Nanobody edits against a PadR family regulator

The target is a PadR family transcriptional regulator from Bacillota.

Target sequence: MDSQLKRGILNICILQLLKQEDRYGYDIIKILQGLFPDTDESTIYAILRRLNKGGLTEVYYSEKSLGPQRKYYKIVEKGELYLKENIASWNEIVRIFHELEIM

Starting nanobody, the binder, numbered sequentially rather than by an antibody scheme: QVKLEESGGGLVQAGGSLRLSCAASERNYKIYAMAWFRQAPGAEREFVAVIDWFDGSTYYADSVKGRFTISRDNAKVTVYLQMNNLKREDTAVYFCAVEAAPRGRKIPIPEIYWGQGTQVTVSS

Structure prediction before any mutation:
């Protein structure tokens, strides 16, 4: 899969996972590597960092932990709007592909 | 609530080995870590070992490094403590602990749940 195309899809996937539940970074990695086996951890962490820098997510640390504190990712309002808009764009791409008989 | 069932404690001679087990019984919780602590009579409860439930990373108290090994079985939601080369100072009640939160919450708030403890006695 083209790297720029995959990165755009992974943005949507990560934000959708965070819409469902605030998540520890390794939890996100395990889910996404199950779906995209050829994607390494460094790629996923780079996207998480970019989403946070863009104001689409926030981070916080666990209050109670038996081991080292866990860094949680949380989608925020700006991120939910971005997710909604990108899902709509993807649906339009699917419609176009059907009309052109690509799919 | 997560319920913990410890087993494997008992009496053993110095230099011997024991293996502790602890199973977590609750389907609606996400497990973050499981750990072993111990408490000798008149002492405060002290950390022994912890295993992260996602990546399997392990951490040990200095007093047990090289002698104790923590491990897990994810399918059984069970943590183990293999204790080798046991010493008299290892005598204590060993407690299992789990860091867990209810599934399906948007904001996870993990809590720490404790077992009842299992006695380990090391004789000379």
């Amino acid at each position: 899969m083209d790297s720029q195309l995959k990165r755009g899809i992974l943005n949507i996937c990560i934000l959708q996972l965070l819409k469902q539940e605030d998540r520890y970074g390794y939890d996100i990695i395990k889910i996404l590597q199950g779906l995209f086996p050829d994607t390494d951890e460094s790629t996923i962490y780079a996207i998480l960092r970019r989403l946070n820098k863009g104001g689409l997510t926030e981070v916080y640390y666990s209050e109670k932990s038996l081991g080292p504190q866990r860094k949680y990712y949380k989608i925020v309002e700006k991120g939910e709007l971005y997710l909604k808009e990108n899902i709509a764009s993807w649906n339009e791409i699917v419609r176009i592909f059907h009309e052109l008989e690509i799919m | 609530q997560v319920k913990l069932e410890e087993s494997g404690g008992g009496l053993v001679q110095a230099g011997g080995s024991l293996r502790l087990s602890c199973a977590a019984s609750e389907r609606n919780y996400k497990i973050y870590a499981m750990a072993w602590f111990r408490q000798a009579p008149g002492a405060e409860r002290e950390f022994v070992a912890v295993i992260d439930w996602f990546d399997g990373s392990t951490y040990y108290a200095d007093s047990v490094k090289g002698r104790f090994t923590i491990s897990r079985d994810n399918a059984k939601v069970t943590v183990y403590l293999q204790m080798n080369n046991l010493k008299r100072e290892d005598t204590a009640v060993y407690f299992c602990a789990v860091e867990a939160a209810p599934r399906g919450r948007k904001i996870p708030i993990p809590e720490i749940y404790w077992g009842q403890g299992t006695q380990v006695t090391v004789s000379s």

All structures and binding effects here are model predictions, and experiments might show something different.

1. Q: What does K30R/F54I/I107T/P110H do to the starting binder? K30 in CDR1 forms salt bridges with target E21 and D27, and F54 in CDR2 rests against target Y24, Y26 and D27. In CDR3, I107 and P110 only graze the target. A: The candidate ranks higher and becomes the parent sequence, the basis for further edits. R30 keeps the D27 bridge, and I54 stays against the tyrosines. T107 hydrogen-bonds to target D22, while H110 meets target S62 and hydrogen-bonds to target Y72. These new polar contacts may explain the gain, though no edit is tested alone.

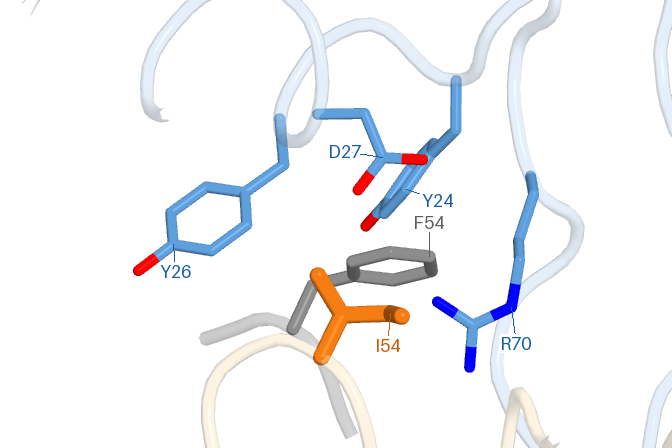
F54I beside target Y24, Y26, D27 and R70, with the old side chain gray, the new one orange and target residues blue. The close-ups each come from a single predicted structure, whose polar contacts are dashed; the text follows the consensus of the predictions, so the two can differ.

2. Q: How does A97K/K106S fare in CDR3? A97 touches target L66, while K106 lies along target K19 and E21, hydrogen-bonds to the L18 and D22 backbones, and pairs with D22's charge. A: Predicted affinity falls sharply, and the binder has no reliable placement. Lysine probably crowds a charge against the hydrophobic L66, and serine cannot form the salt bridge.

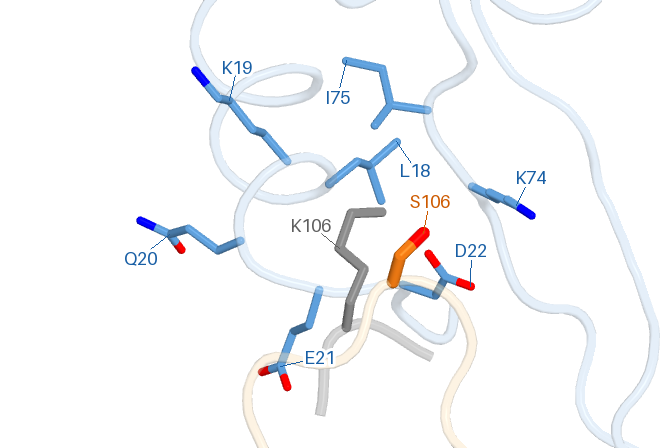
K106S near target L18, K19, E21 and D22.

3. Q: What follows from R30Y/I112Q? R30 pairs with target D27, and I112 in CDR3 lies against target K64, S65 and L66. A: This candidate ranks lower. Y30 finds no lasting partner. Q112 hydrogen-bonds to the K64 backbone and still meets L66, but binder A33 loses that leucine. The new bond apparently cannot offset a missing salt bridge and thinner hydrophobic cover.

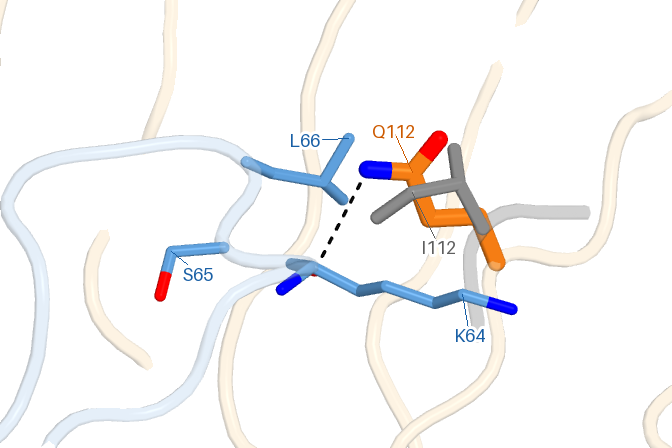
I112Q with target K64, S65 and L66.

4. Q: What about I54V/E99D/H110Y? I54 touches target Y24 and Y26, and H110 bonds to target Y72. E99 in CDR3 rests on target S65 and L66, hydrogen-bonds to the L66 backbone and forms a salt bridge with target R70. A: It ranks far lower, with no dependable model of the complex. Aspartate keeps the charge but may be too short to serve both L66 and R70. The other edits could also contribute.

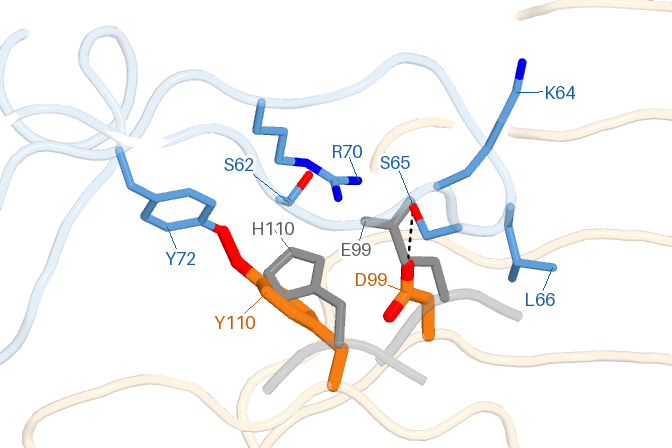
E99D and H110Y among target S65, L66, R70 and Y72.

5. Q: Where does R30H/A33N/E99D/H110L land? R30 pairs with target D27, A33 in CDR1 touches target L66, E99 links L66 and target R70, and H110 bonds to target Y72. A: Far below the parent sequence in rank, and its placement is uncertain. E99D recurs, which adds to the suspicion against it. However, histidine is a poor salt-bridge partner, asparagine brings polarity to L66, and leucine's side chain cannot hydrogen-bond.

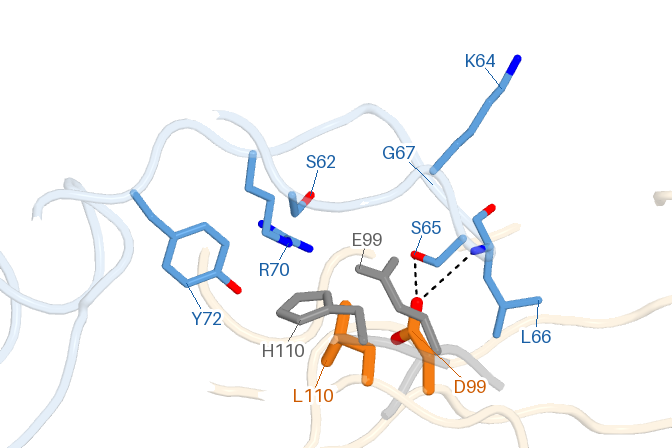
E99D and H110L near target L66, R70 and Y72.

6. Q: How does A33P/Y59I compare? A33 sits against target L66, and Y59 in CDR2 against target P68. A: Predicted affinity falls. P33 still reaches L66, but I59 has no steady partner. Binder A35 loses L66, binder Y32 loses its backbone hydrogen bond to target R70, and T107 lets go of target D22. Proline may distort CDR1, which would account for its neighbors' losses.

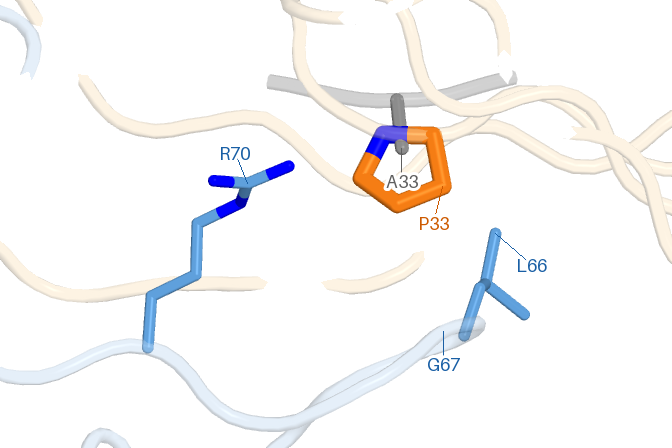
A33P beside target L66, G67 and R70.

7. Q: What happens with Y32F/A35T/D52Y/E99Y? In CDR1, Y32 contacts target R70 and A35 touches target L66. D52 in CDR2 and E99 both form salt bridges with R70. A: The candidate ranks much lower, and no trustworthy binding arrangement emerges. A likely cause is that bulky, neutral rings replace the acids that balance R70's positive charge.

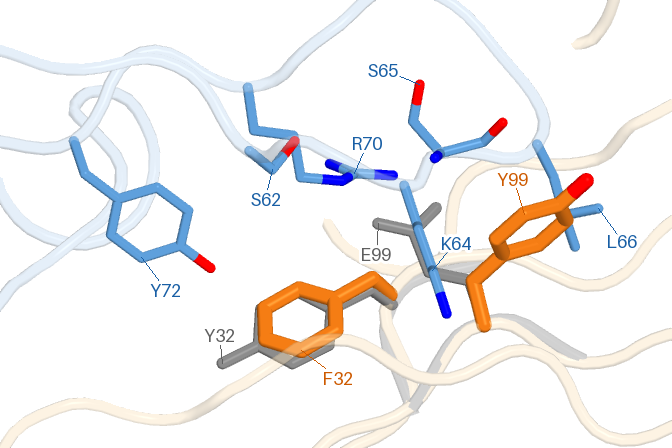
E99Y and Y32F laid onto the parent sequence's pose, near target L66, R70 and Y72.

8. Q: What is the effect of R30K/D52E/I54S? R30 pairs with target D27, D52 pairs with target R70, and I54 leans on target Y24 and Y26. A: The ranking is about level, so the parent sequence stays. K30 and E52 preserve the salt bridges, S54 keeps Y26 but not Y24, and binder E99 adds a hydrogen bond to target S65. Charge seems to matter more than exact shape at binder positions 30 and 52.

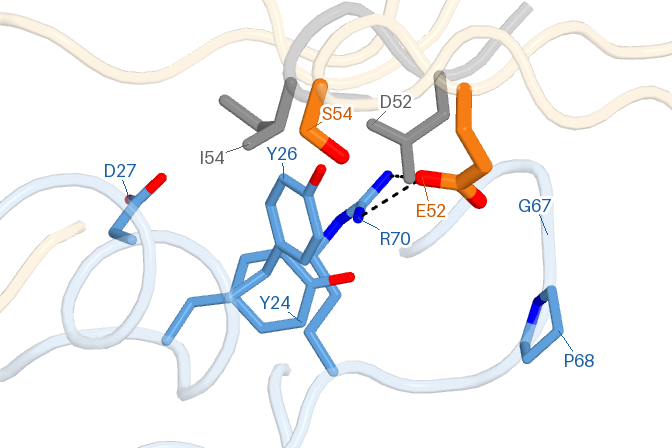
I54S and D52E with target Y24, Y26, D27 and R70.

9. Q: How about N28D/I54S/T107P/H110E? N28 in CDR1 has no regular partner, I54 meets target Y24 and Y26, and T107 and H110 hydrogen-bond to target D22 and Y72, respectively. A: Predicted affinity falls steeply, and the model cannot settle on a pose. Since I54S was tolerated in the previous candidate, suspicion shifts to the CDR3 edits or to added negative charge near an acidic patch of the target.

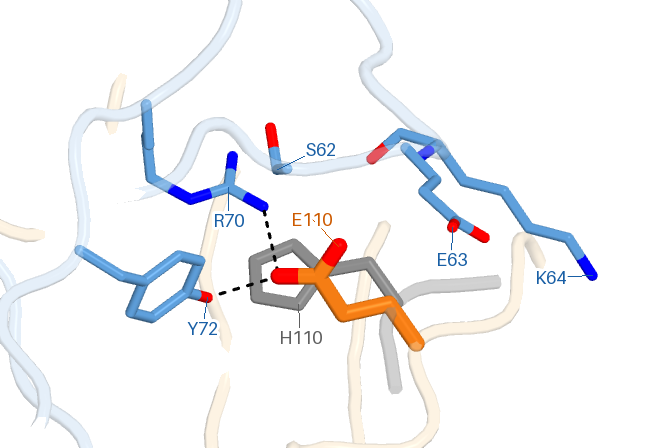
H110E near target S62, E63, K64 and Y72.

10. Q: What comes of M34F/A35L in CDR1? M34 only brushes target L66, while A35 sits directly against it. A: The result ranks far lower, without a credible bound pose. Leucine at 35 may fill the space that L66 needs, and phenylalanine at 34, a position that usually faces the nanobody's core, may disturb the fold.

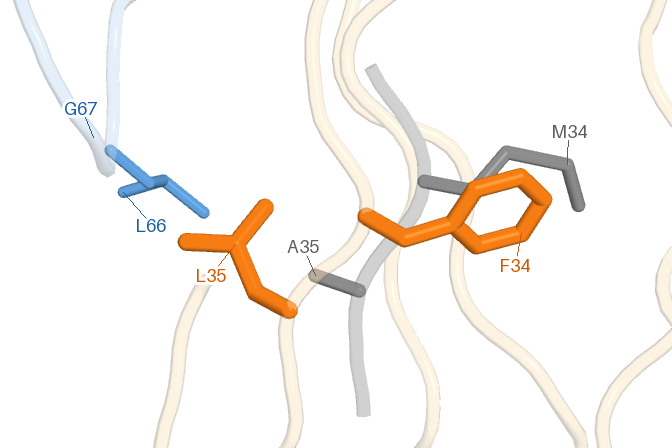
A35L and M34F beside target L66 and G67.

11. Q: How does the CDR3 pair A97I/P108I perform? A97 touches target L66, and P108 rests against target D22 and Y72. A: It ranks lower. Both isoleucines keep those contacts, and the I108 backbone hydrogen-bonds to target Y60. But binder F37 and V50 lose L66, and T107 loses D22. The larger residue at 97 may nudge L66 out of its pocket.

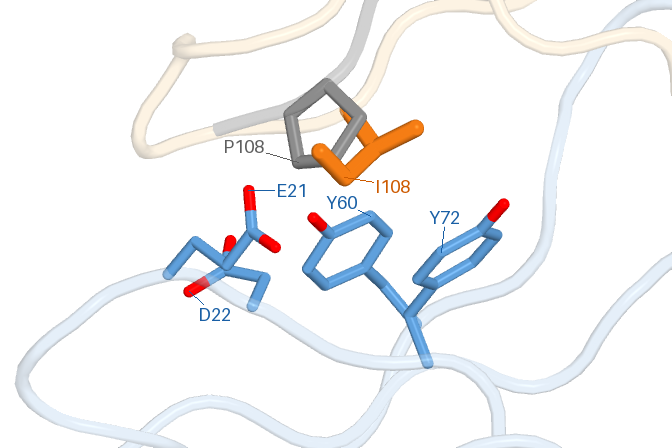
P108I among target E21, D22, Y60 and Y72.

12. Q: What does D52E/P108S bring? D52 pairs with target R70, and P108 lies against target D22 and Y72. A: Predicted affinity falls. E52 keeps its bridge, but S108 only skims the surface. Binder K106 gives up its bond to target L18 and its D22 salt bridge, pairing with target E80 instead, and T107 loses D22. With D52E tolerated earlier, the likelier cause is the loss of a proline that shapes CDR3.

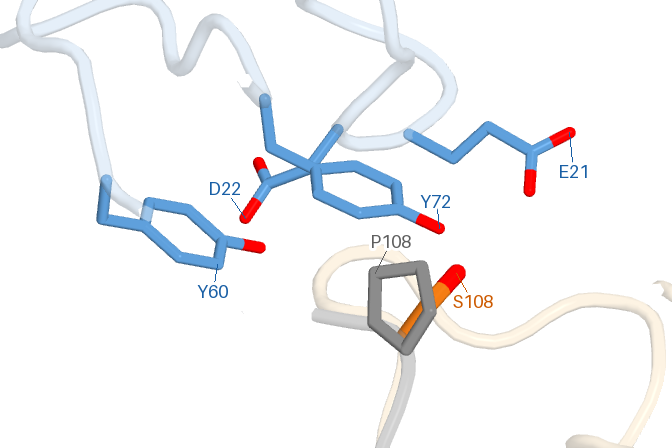
P108S near target E21, D22, Y60 and Y72.

13. Q: Where does K106R/T107V/H110P rank? K106 binds target L18 and D22, T107 also bonds to D22, and H110 bonds to target Y72. A: Lower than the parent sequence. R106 keeps the backbone bond to D22 and adds one to target K19, but its charge turns to target E80. V107 and P110 make only glancing contact, and binder I112 loses target K64 and S65. The missing hydrogen bonds at 107 and 110 probably outweigh gains elsewhere, such as R30 pairing with target E21.

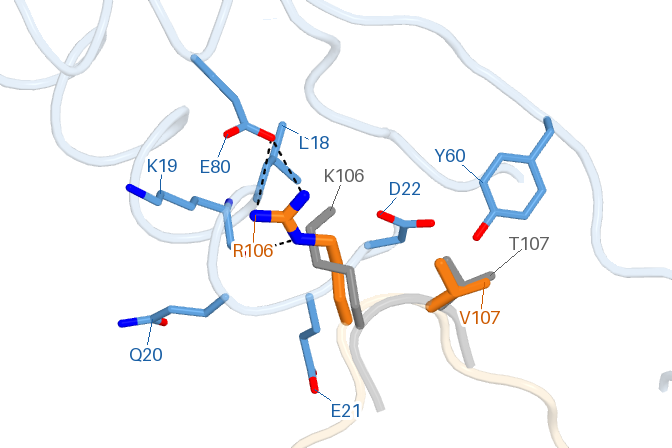
K106R and T107V with target K19, D22, Y60 and E80.

14. Q: And I54S/K106R/T107P? I54 rests on target Y24 and Y26, K106 binds target L18 and D22, and T107 bonds to D22. A: The candidate ranks lower. S54 hydrogen-bonds to Y24, R106 retains the D22 salt bridge and bonds to the target's L18 and K19 backbones, and P107 touches target Y60. Neither 106 nor 107 now makes its former hydrogen bond to D22, which may be the cost.

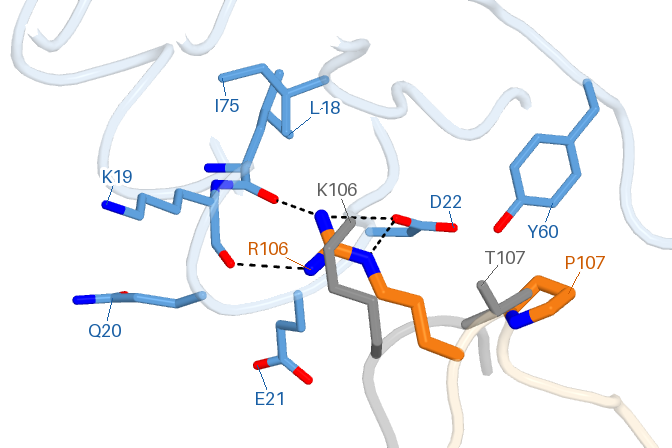
K106R and T107P around target L18, K19, D22 and Y60.

15. Q: What does G104S/R105V/I109V change in CDR3? G104 and I109 have no steady target contact, and R105 just brushes target E21. A: Predicted affinity rises, and this becomes the parent sequence. S104 and V105 only graze E21, V109 stays clear of the target, and binder P108 loses target D22. The contacts do not explain the gain.

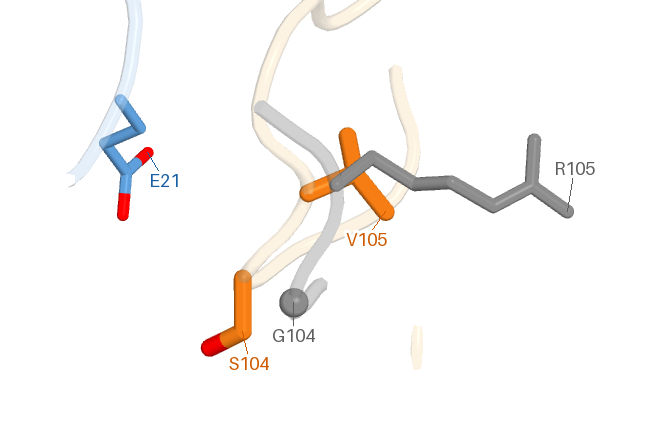
R105V and G104S near target E21.

16. Q: How does E111K/I112V turn out? In CDR3, E111 forms a salt bridge with target K64, and I112 covers target K64, S65 and L66. A: It ranks lower. K111 hardly meets K64, and V112 reaches only L66. Replacing an attraction with like charges, while shortening the hydrophobic neighbor, plausibly loosens the hold on this target loop.

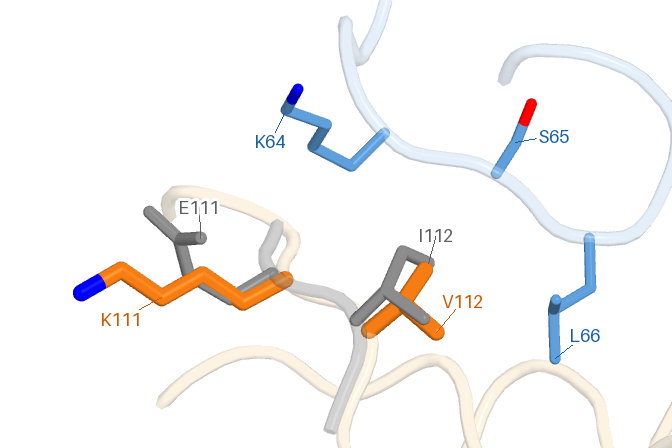
I112V and E111K beside target K64, S65 and L66.

17. Q: What results from D52E/Y59F in CDR2? D52 pairs with target R70, while Y59 by now has no lasting contact. A: The candidate ranks higher and takes over as the parent sequence. E52 keeps the bridge, and F59 remains out of contact. Binder E99 gains a hydrogen bond to target S65, Y32 trades hydrogen bonds with target R70 and Y72 for contact with target Y24, and I54 shifts from Y24 to target K30. A subtle repositioning may be responsible, but D52E brought no gain in earlier combinations, so the credit is unclear.

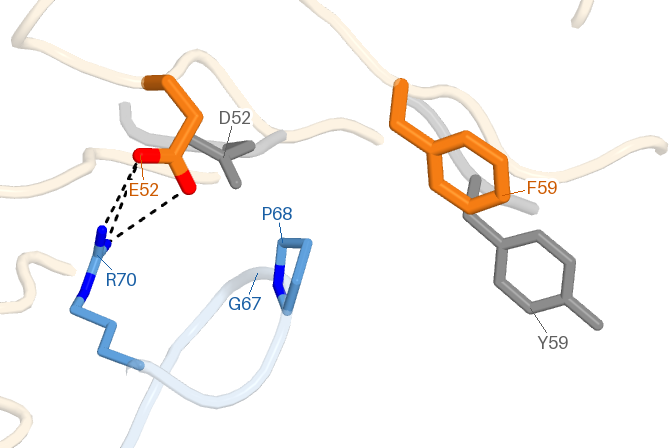
D52E and Y59F near target G67, P68 and R70.

18. Q: What is the outcome of P102Y/S104G in CDR3? P102 has no regular target partner, and S104 lightly touches target E21. A: Predicted affinity rises, and both edits are kept. Neither new residue holds the target, but binder K106 gains contact with target K19, and P108 with target E21 and D22. The effect may be indirect, through a better-seated loop.

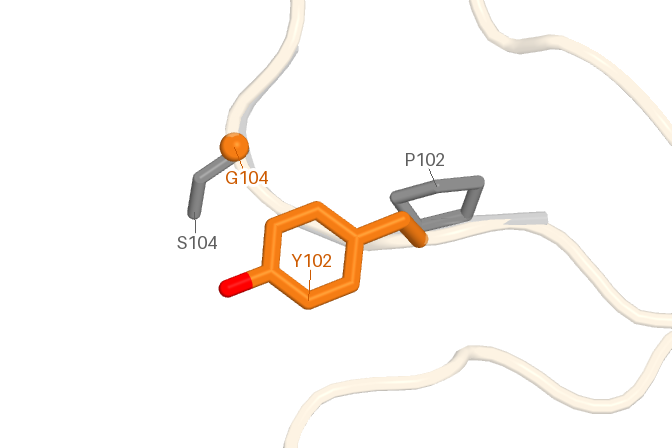
S104G and P102Y, with no target residue close enough to be drawn.

The best design is candidate 18, which carries K30R/D52E/F54I/Y59F/P102Y/R105V/I107T/I109V/P110H. It ranks far higher than the start, and its interface is predicted with confidence.

Final sequence: QVKLEESGGGLVQAGGSLRLSCAASERNYRIYAMAWFRQAPGAEREFVAVIEWIDGSTFYADSVKGRFTISRDNAKVTVYLQMNNLKREDTAVYFCAVEAAYRGVKTPVHEIYWGQGTQVTVSS

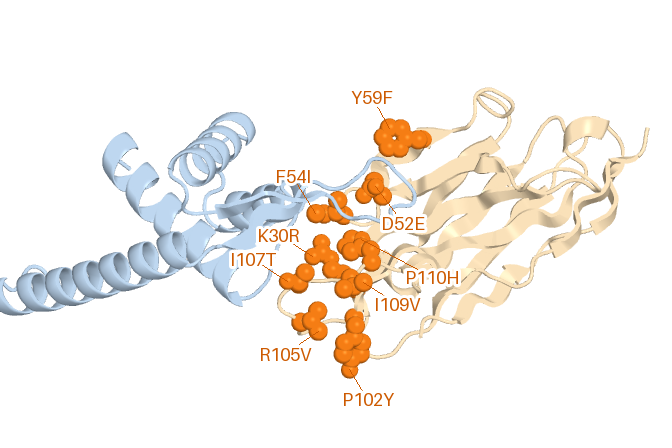
The whole final complex, with the target pale blue, the binder pale orange and side chains that differ from the start as orange spheres.

What does this target want from a binder? The predictions favor a pocket for target L66, lined by small alanines at binder 33, 35 and 97 and by hydrophobic F37 and I112. They favor acids facing target R70: glutamate at 99, and either glutamate or aspartate at 52. Binder E111 complements target K64, while arginine or lysine at binder 30 complements target D27. Around target D22 and Y72, the preferred CDR3 has K106, a rigid P108, and hydrogen-bonding T107 and H110. Binder 54, beside target Y26, appears more tolerant, and CDR3 positions with little direct contact offer room for gains.

The predictions argue against bulk or charge in the L66 pocket, replacing E99, removing or reversing paired charges, and giving up the bonds to D22. Every candidate combines several edits, so these preferences for single positions remain inferences.